# Mutating an antibody Fv against ribosomal protein bL21

The target is bL21, a protein of the large ribosomal subunit, from an Anaerolineales bacterium. The sequence used here may cover just one domain.

Target sequence: MKFAIVESGGKQYRAVEGTTIDVDRLAHEVGKKFDFERVLLVADGDTVSVGTPTVSVKVSATVVDHIKGPKVLSFKYRPKKRIRVRGGNRAHYTRLKIESIG

The site lies mostly on β-strands. It includes a hydrophobic group (Phe3, Ile5, Leu40, Leu41, Val48 and Val50), a strand running from Lys11 to Arg14, and a largely polar stretch from Thr19 to Asp22. Met1, Gly45 and Asp46 lie in loops.

Starting Fv: VH: QVQLQESGPGLVEPSGTLSLTCAVSGGSMSNDYSWTWVRQTPGTGLEWIGEILVSGFTLYNPSLKSRVTISVDKSKNQFSLKLSSVIAADTAAYYCARLAMQYGDLDYWGQGTLVTVSS VL: DIQMTQSPSSLSASVGDRVSITCRASQNVSDKLNWYQQKPGKAPKLLINAASTLQSGVPSRVSGSGSGTDFTLTISSLQSEDFATYYCQQGLTVPLTFGQGTKVEIK

Numbering is sequential along each chain and follows no antibody scheme. Binder residues carry a VH or VL label, and unlabelled residues belong to the target. All structures and effects on binding are computational predictions, not measurements. Each trial mutates the best design so far, called the incumbent, and is compared with it.

## Trial 1: VH Leu59Phe

Carrying VH Leu59Phe, the modelled complex appears less stable than the incumbent, so the starting design stays. In CDR-H2, the leucine only grazes Gln12 and Arg14. Phenylalanine reaches Ile5, but packing is lost between VH Met101 and Arg14 and between VL Val94 and Gln12. The ring may be too bulky to fit without disturbing its neighbours.

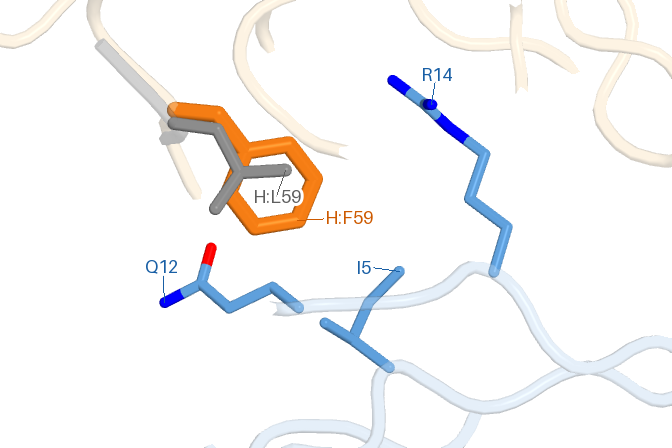
VH Leu59Phe, with the old side chain in gray, the new one in orange, and target Ile5, Gln12 and Arg14 in blue. In every panel, a dashed line is a polar contact in that particular model; the description keeps to bonds found in a majority of the models.

## Trial 2: VH Asn31Thr

The VH Asn31Thr mutant shows enhanced predicted binding and becomes the incumbent. Both side chains at this CDR-H1 position hydrogen-bond to the Gly45 backbone. Asparagine also rests against Val48, whereas threonine lies against Asp46 and hydrogen-bonds to it. A short side chain with a hydroxyl probably suits this acidic loop better. The gain comes even though VL Val94 stops packing against Gln12.

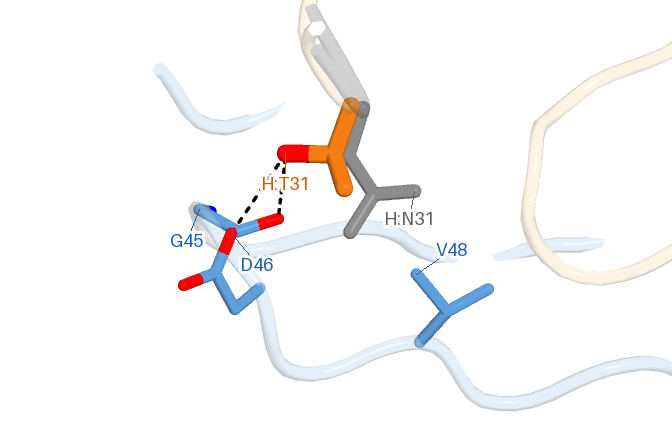
VH Asn31Thr with target Gly45, Asp46 and Val48.

## Trial 3: VH Gln102Glu

With VH Gln102Glu applied, binding is predicted to be greatly enhanced, and the mutation is carried forward. This CDR-H3 residue sits against Thr19 before and after, so the contacts do not explain the gain. Glutamate has nearly the shape of glutamine but adds a negative charge, which makes a longer-range electrostatic effect one possibility.

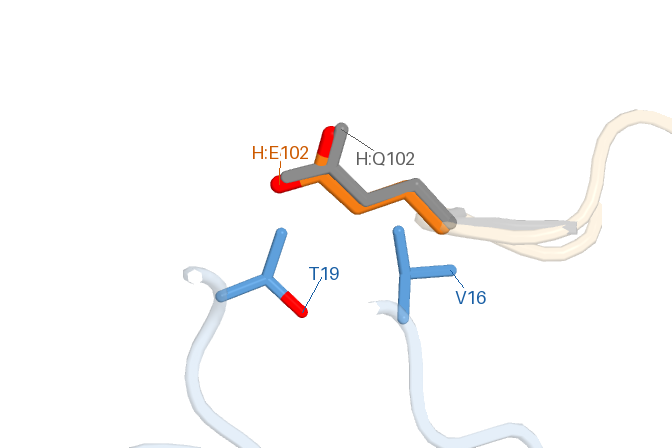
VH Gln102Glu with target Val16 and Thr19.

## Trial 4: VL Thr93Ile

If VL Thr93Ile is made, the Fv is expected to bind far worse, so threonine stays. Either residue in this CDR-L3 position leans on Tyr13. Nearby, VL Gln27 gains packing with Lys11, and VL Asn28 and VL Ser30 gain contacts with Asp22. Across the interface, however, VH Asp32, VH Leu53 and VH Phe57 lose their packing with Met1, Phe3 and Ile5, respectively. Replacing the hydroxyl with a larger hydrocarbon group may tilt the Fv toward VL at the expense of VH.

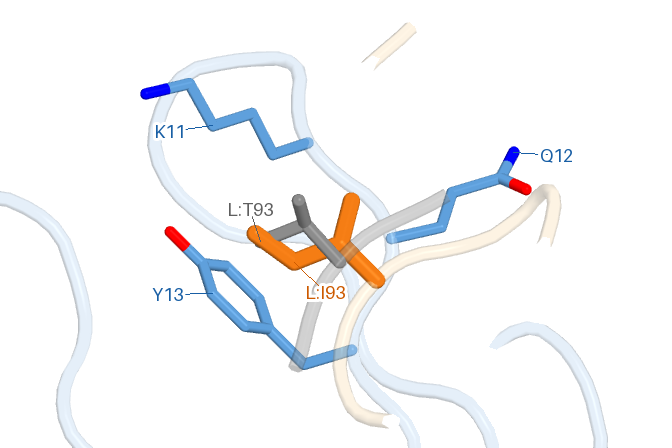
VL Thr93Ile with target Lys11, Gln12 and Tyr13.

## Trial 5: VH Ser55Leu

Carrying VH Ser55Leu, the complex is computed to be far less stable than the incumbent, and the mutation is dropped. Serine in CDR-H2 already touches Val48, and leucine finds no further partner. VL Leu92 picks up Ile21, while VH Thr31 loses its hydrogen bond to Asp46. Although Val48 is hydrophobic, the space beside it seems better suited to a small residue.

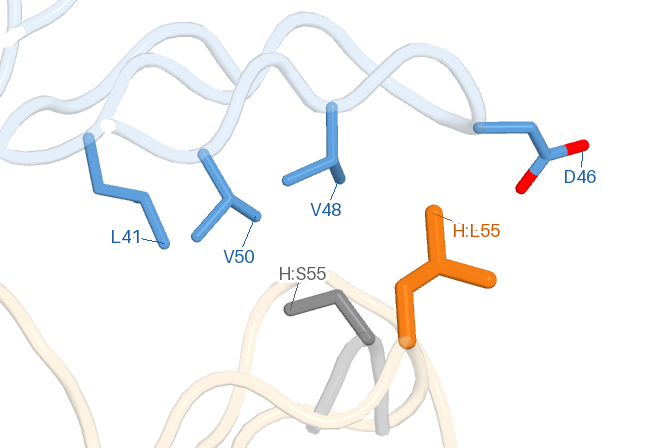
VH Ser55Leu with target Leu41, Asp46, Val48 and Val50.

## Trial 6: VH Asp32Tyr

The VH Asp32Tyr mutant has sharply diminished predicted binding and is set aside. The CDR-H1 aspartate lies against Met1 and hydrogen-bonds to its backbone. Tyrosine touches Met1 and Gly45 but lacks that bond. The hydrogen bond from VH Thr31 to Asp46 also goes, as does the contact of VH Met101 with Met1. A compact carboxylate probably complements the start of the target chain in a way that aromatic surface cannot.

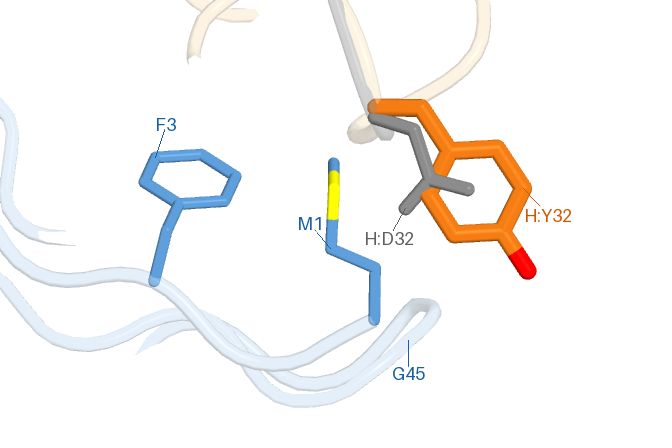
VH Asp32Tyr with target Met1, Phe3 and Gly45.

## Trial 7: VH Phe57Leu

With VH Phe57Leu applied, modelled binding is greatly reduced, so phenylalanine is retained. Its ring in CDR-H2 spans Ile5, Leu40, Leu41 and Val50. Leucine keeps Leu41 and Val50 and adds Val48, but no longer reaches Ile5 or Leu40. Other VH residues lose packing with Met1, Phe3 and Arg14, while VL gains contacts with Asp22 and Arg14. The broad ring may help seat VH on the hydrophobic patch.

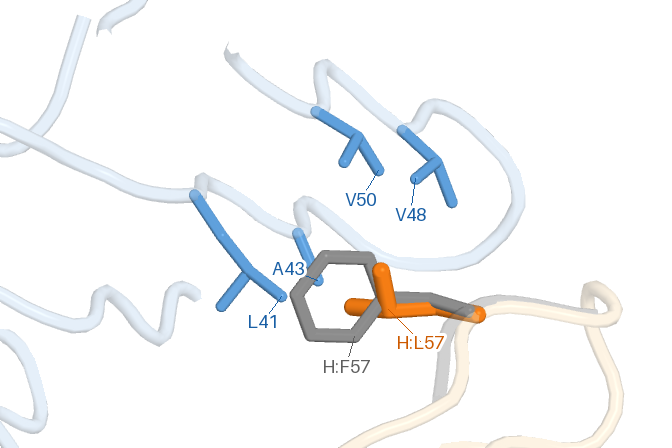
VH Phe57Leu, with the old binder overlaid on the new pose, beside target Leu41, Ala43, Val48 and Val50.

## Trial 8: VL Pro95Met

If VL Pro95Met is made, the Fv is predicted to bind better, and this design becomes the incumbent. Neither residue at this CDR-L3 position holds a consistent contact with the target, so the effect is probably indirect. Removing proline's backbone constraint may let the loop settle differently.

VL Lys32 and VL Leu92 now meet Ile21, and VH Thr31 packs against Gly45. In exchange, VH Thr31 gives up its hydrogen bond to Asp46, and VH Phe57 leaves Ile5 and Leu40. Those contacts therefore look dispensable, and their loss alone is unlikely to explain trials 5 to 7.

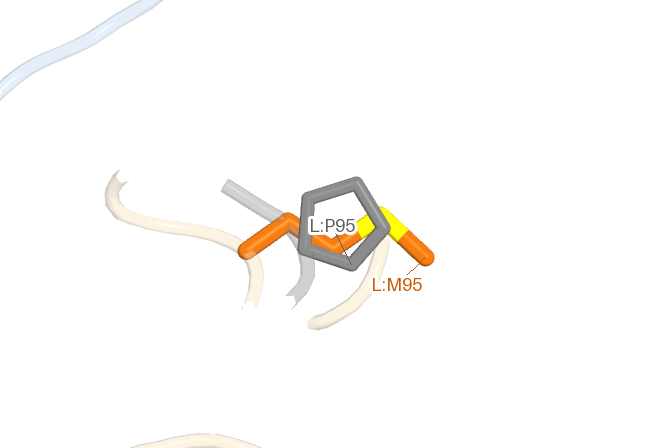
VL Pro95Met, with no target residue near enough to be drawn.

## Trial 9: VH Leu99Arg

Carrying VH Leu99Arg, the modelled complex appears less stable than the incumbent, which stays. The CDR-H3 leucine lies against Arg14. Arginine keeps that contact but brings two positive charges together, and their repulsion is a likely cost. New contacts, including a hydrogen bond from VH Ser34 to Arg14 and packing of VH Met101 with Val16, do not compensate. Some packing with Gly45, Ile5 and Ile21 is also lost.

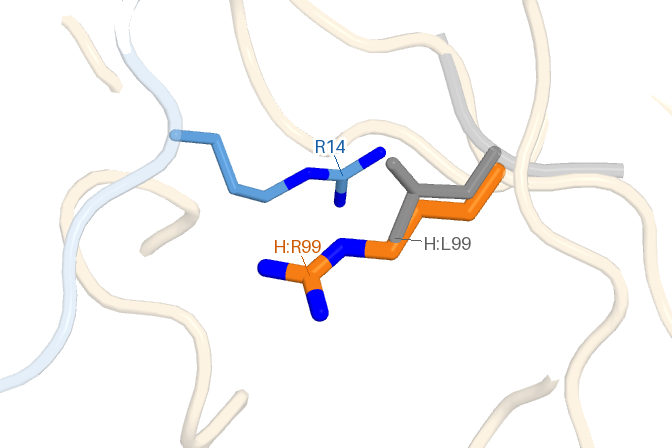
VH Leu99Arg with target Arg14.

## Trial 10: VH Leu59Glu

The VH Leu59Glu mutant shows greatly diminished computed binding and is discarded. In the current incumbent, this leucine rests on Ile5. Glutamate loses that contact and merely brushes Leu40. VH Thr31 stops packing against Gly45, and VL Lys32 and VL Leu92 both leave Ile21. A carboxylate beside hydrophobic residues probably pays for shedding water without finding a charged partner.

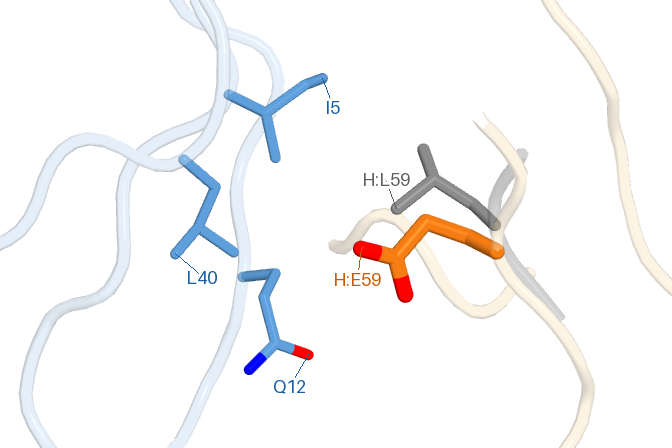
VH Leu59Glu with target Ile5, Gln12 and Leu40.

## Trial 11: VH Leu53His

With VH Leu53His applied, predicted binding is roughly maintained, and the incumbent is unchanged. The CDR-H2 leucine contacts Phe3 and Leu41, whereas histidine contacts Val48. VH Phe57 regains Ile5 and Leu40, and VH Thr31 loses its packing with Asp46. The neighbouring phenylalanine may make up for the hydrophobic contact that is given up.

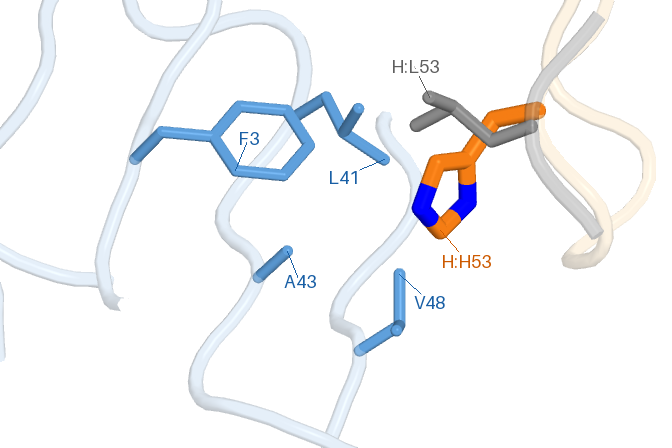
VH Leu53His with target Phe3, Leu41, Ala43 and Val48.

## Trial 12: VL Ser30Arg

If VL Ser30Arg is made, the Fv is expected to bind worse, so serine stays. This CDR-L1 serine sits against Asp22. Arginine keeps that contact and hydrogen-bonds to Thr20, but it also runs up against the positively charged Arg95. Packing with Gly45 and Ile21 is lost elsewhere. Despite the nearby acid, repulsion from Arg95 plausibly outweighs the new bond.

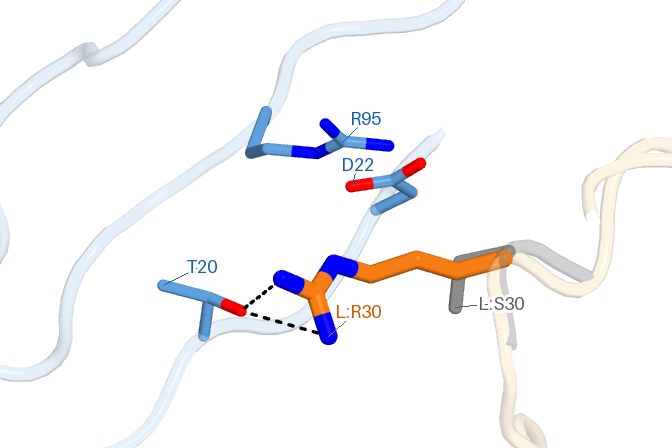
VL Ser30Arg with target Thr20, Asp22 and Arg95.

## Trial 13: VH Leu53Gly

In the VH Leu53Gly mutant, predicted binding is about preserved, and the incumbent keeps its place. Glycine has no side chain to reach Phe3 or Leu41. VH Phe57 takes up Phe3 and Val48 while leaving Val50, and VH Met101 loses Arg14. As with histidine, rearranged packing around the phenylalanine appears to absorb the change, so a residue can be well packed without being essential.

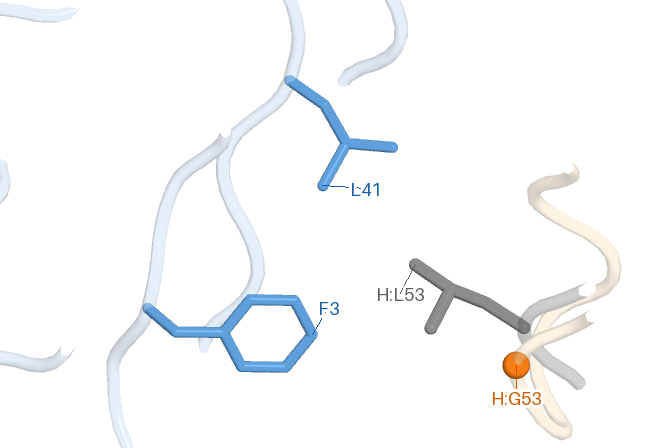
VH Leu53Gly with target Phe3 and Leu41.

## Trial 14: VL Leu96Trp

Carrying VL Leu96Trp, the complex is predicted to be less stable than the incumbent, and the mutation is not kept. Both residues at this CDR-L3 position make only glancing contact with Arg14. With tryptophan, VH Thr31, VH Leu59 and VL Lys32 lose their packing with Gly45, Ile5 and Ile21, respectively. The large indole may crowd the surrounding loops while offering the target nothing new.

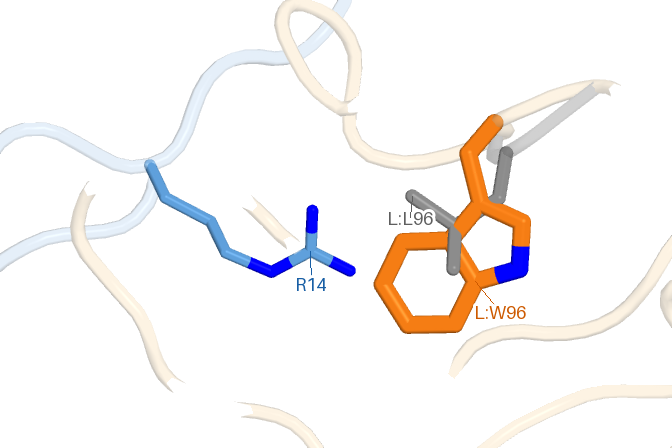
VL Leu96Trp with target Arg14.

## Trial 15: VH Leu59Ile

With VH Leu59Ile applied, computed binding is essentially maintained, and leucine stays. Isoleucine keeps the contact with Ile5, while VH Thr31 trades packing with Gly45 for a hydrogen bond to Asp46. Taken with the phenylalanine and glutamate results, this suggests a preference for a medium-sized aliphatic side chain, with either branching pattern.

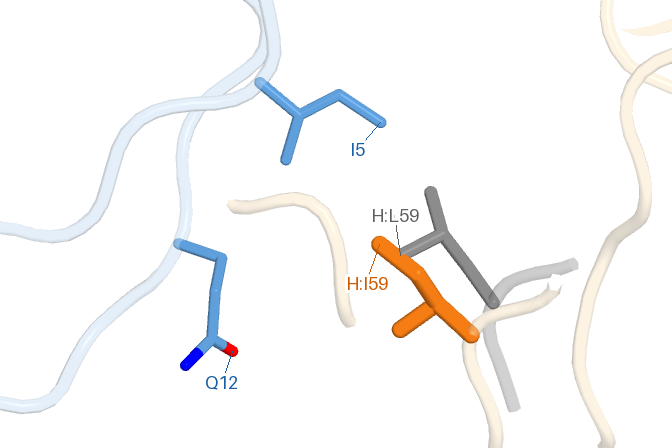
VH Leu59Ile with target Ile5 and Gln12.

## Trial 16: VL Leu96Gln

If VL Leu96Gln is made, the Fv is expected to bind about equally well, and the incumbent stands. Glutamine, like leucine, only skims Arg14. VH Thr31 and VH Leu59 lose their packing with Gly45 and Ile5, as they do with tryptophan, but here at no evident cost. Size seems to matter more than polarity at this position.

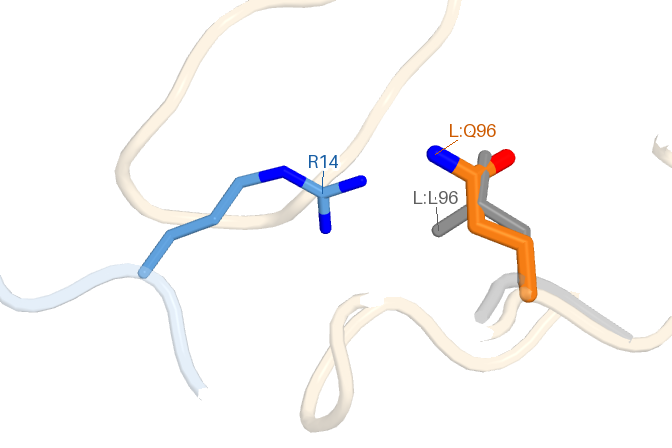
VL Leu96Gln with target Arg14.

## Final design: VH Asn31Thr, VH Gln102Glu and VL Pro95Met

The best design overall carries these three mutations. It is predicted to bind far better than the starting Fv, and its interface is modelled with confidence.

Final Fv: VH: QVQLQESGPGLVEPSGTLSLTCAVSGGSMSTDYSWTWVRQTPGTGLEWIGEILVSGFTLYNPSLKSRVTISVDKSKNQFSLKLSSVIAADTAAYYCARLAMEYGDLDYWGQGTLVTVSS VL: DIQMTQSPSSLSASVGDRVSITCRASQNVSDKLNWYQQKPGKAPKLLINAASTLQSGVPSRVSGSGSGTDFTLTISSLQSEDFATYYCQQGLTVMLTFGQGTKVEIK

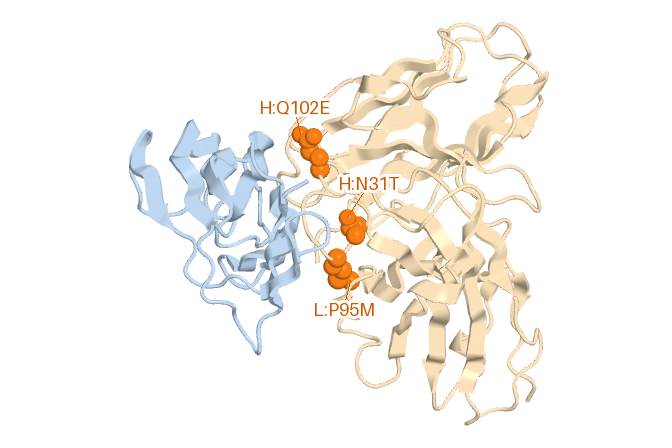
The whole final complex, with the target in pale blue, the binder in pale orange, and side chains that differ from the start as orange spheres.

## What this target wants from a binder

On the hydrophobic patch, the predictions favor the aromatic VH Phe57 over Leu41 and Val50, leucine or isoleucine at VH position 59 against Ile5, and the small VH Ser55 beside Val48. At the loops they favor short polar side chains, with VH Asp32 bonding to the Met1 backbone and VH Thr31 against Gly45 and Asp46. They also favor VL Thr93 on Tyr13 and the uncharged VH Leu99 on Arg14. VH Glu102 beside Thr19 gives the largest predicted gain, for unclear reasons, and VL Met95 seems to help indirectly.

The final model also has a salt bridge from VH Glu51 to Arg14, a backbone hydrogen bond between VL Val94 and Gln12, and hydrogen bonds from CDR-L1 to Lys11, Thr20 and Asp22. No trial tests these directly.

The predictions disfavor arginine facing Arg14 or Arg95, an acid or an aromatic ring at VH position 59, and a smaller leucine at VH position 57. They also count against added bulk at VH positions 32 and 55 and VL positions 93 and 96. There is more freedom at VH position 53, which tolerates histidine or glycine, and VL position 96 accepts glutamine, though none of these improves predicted binding.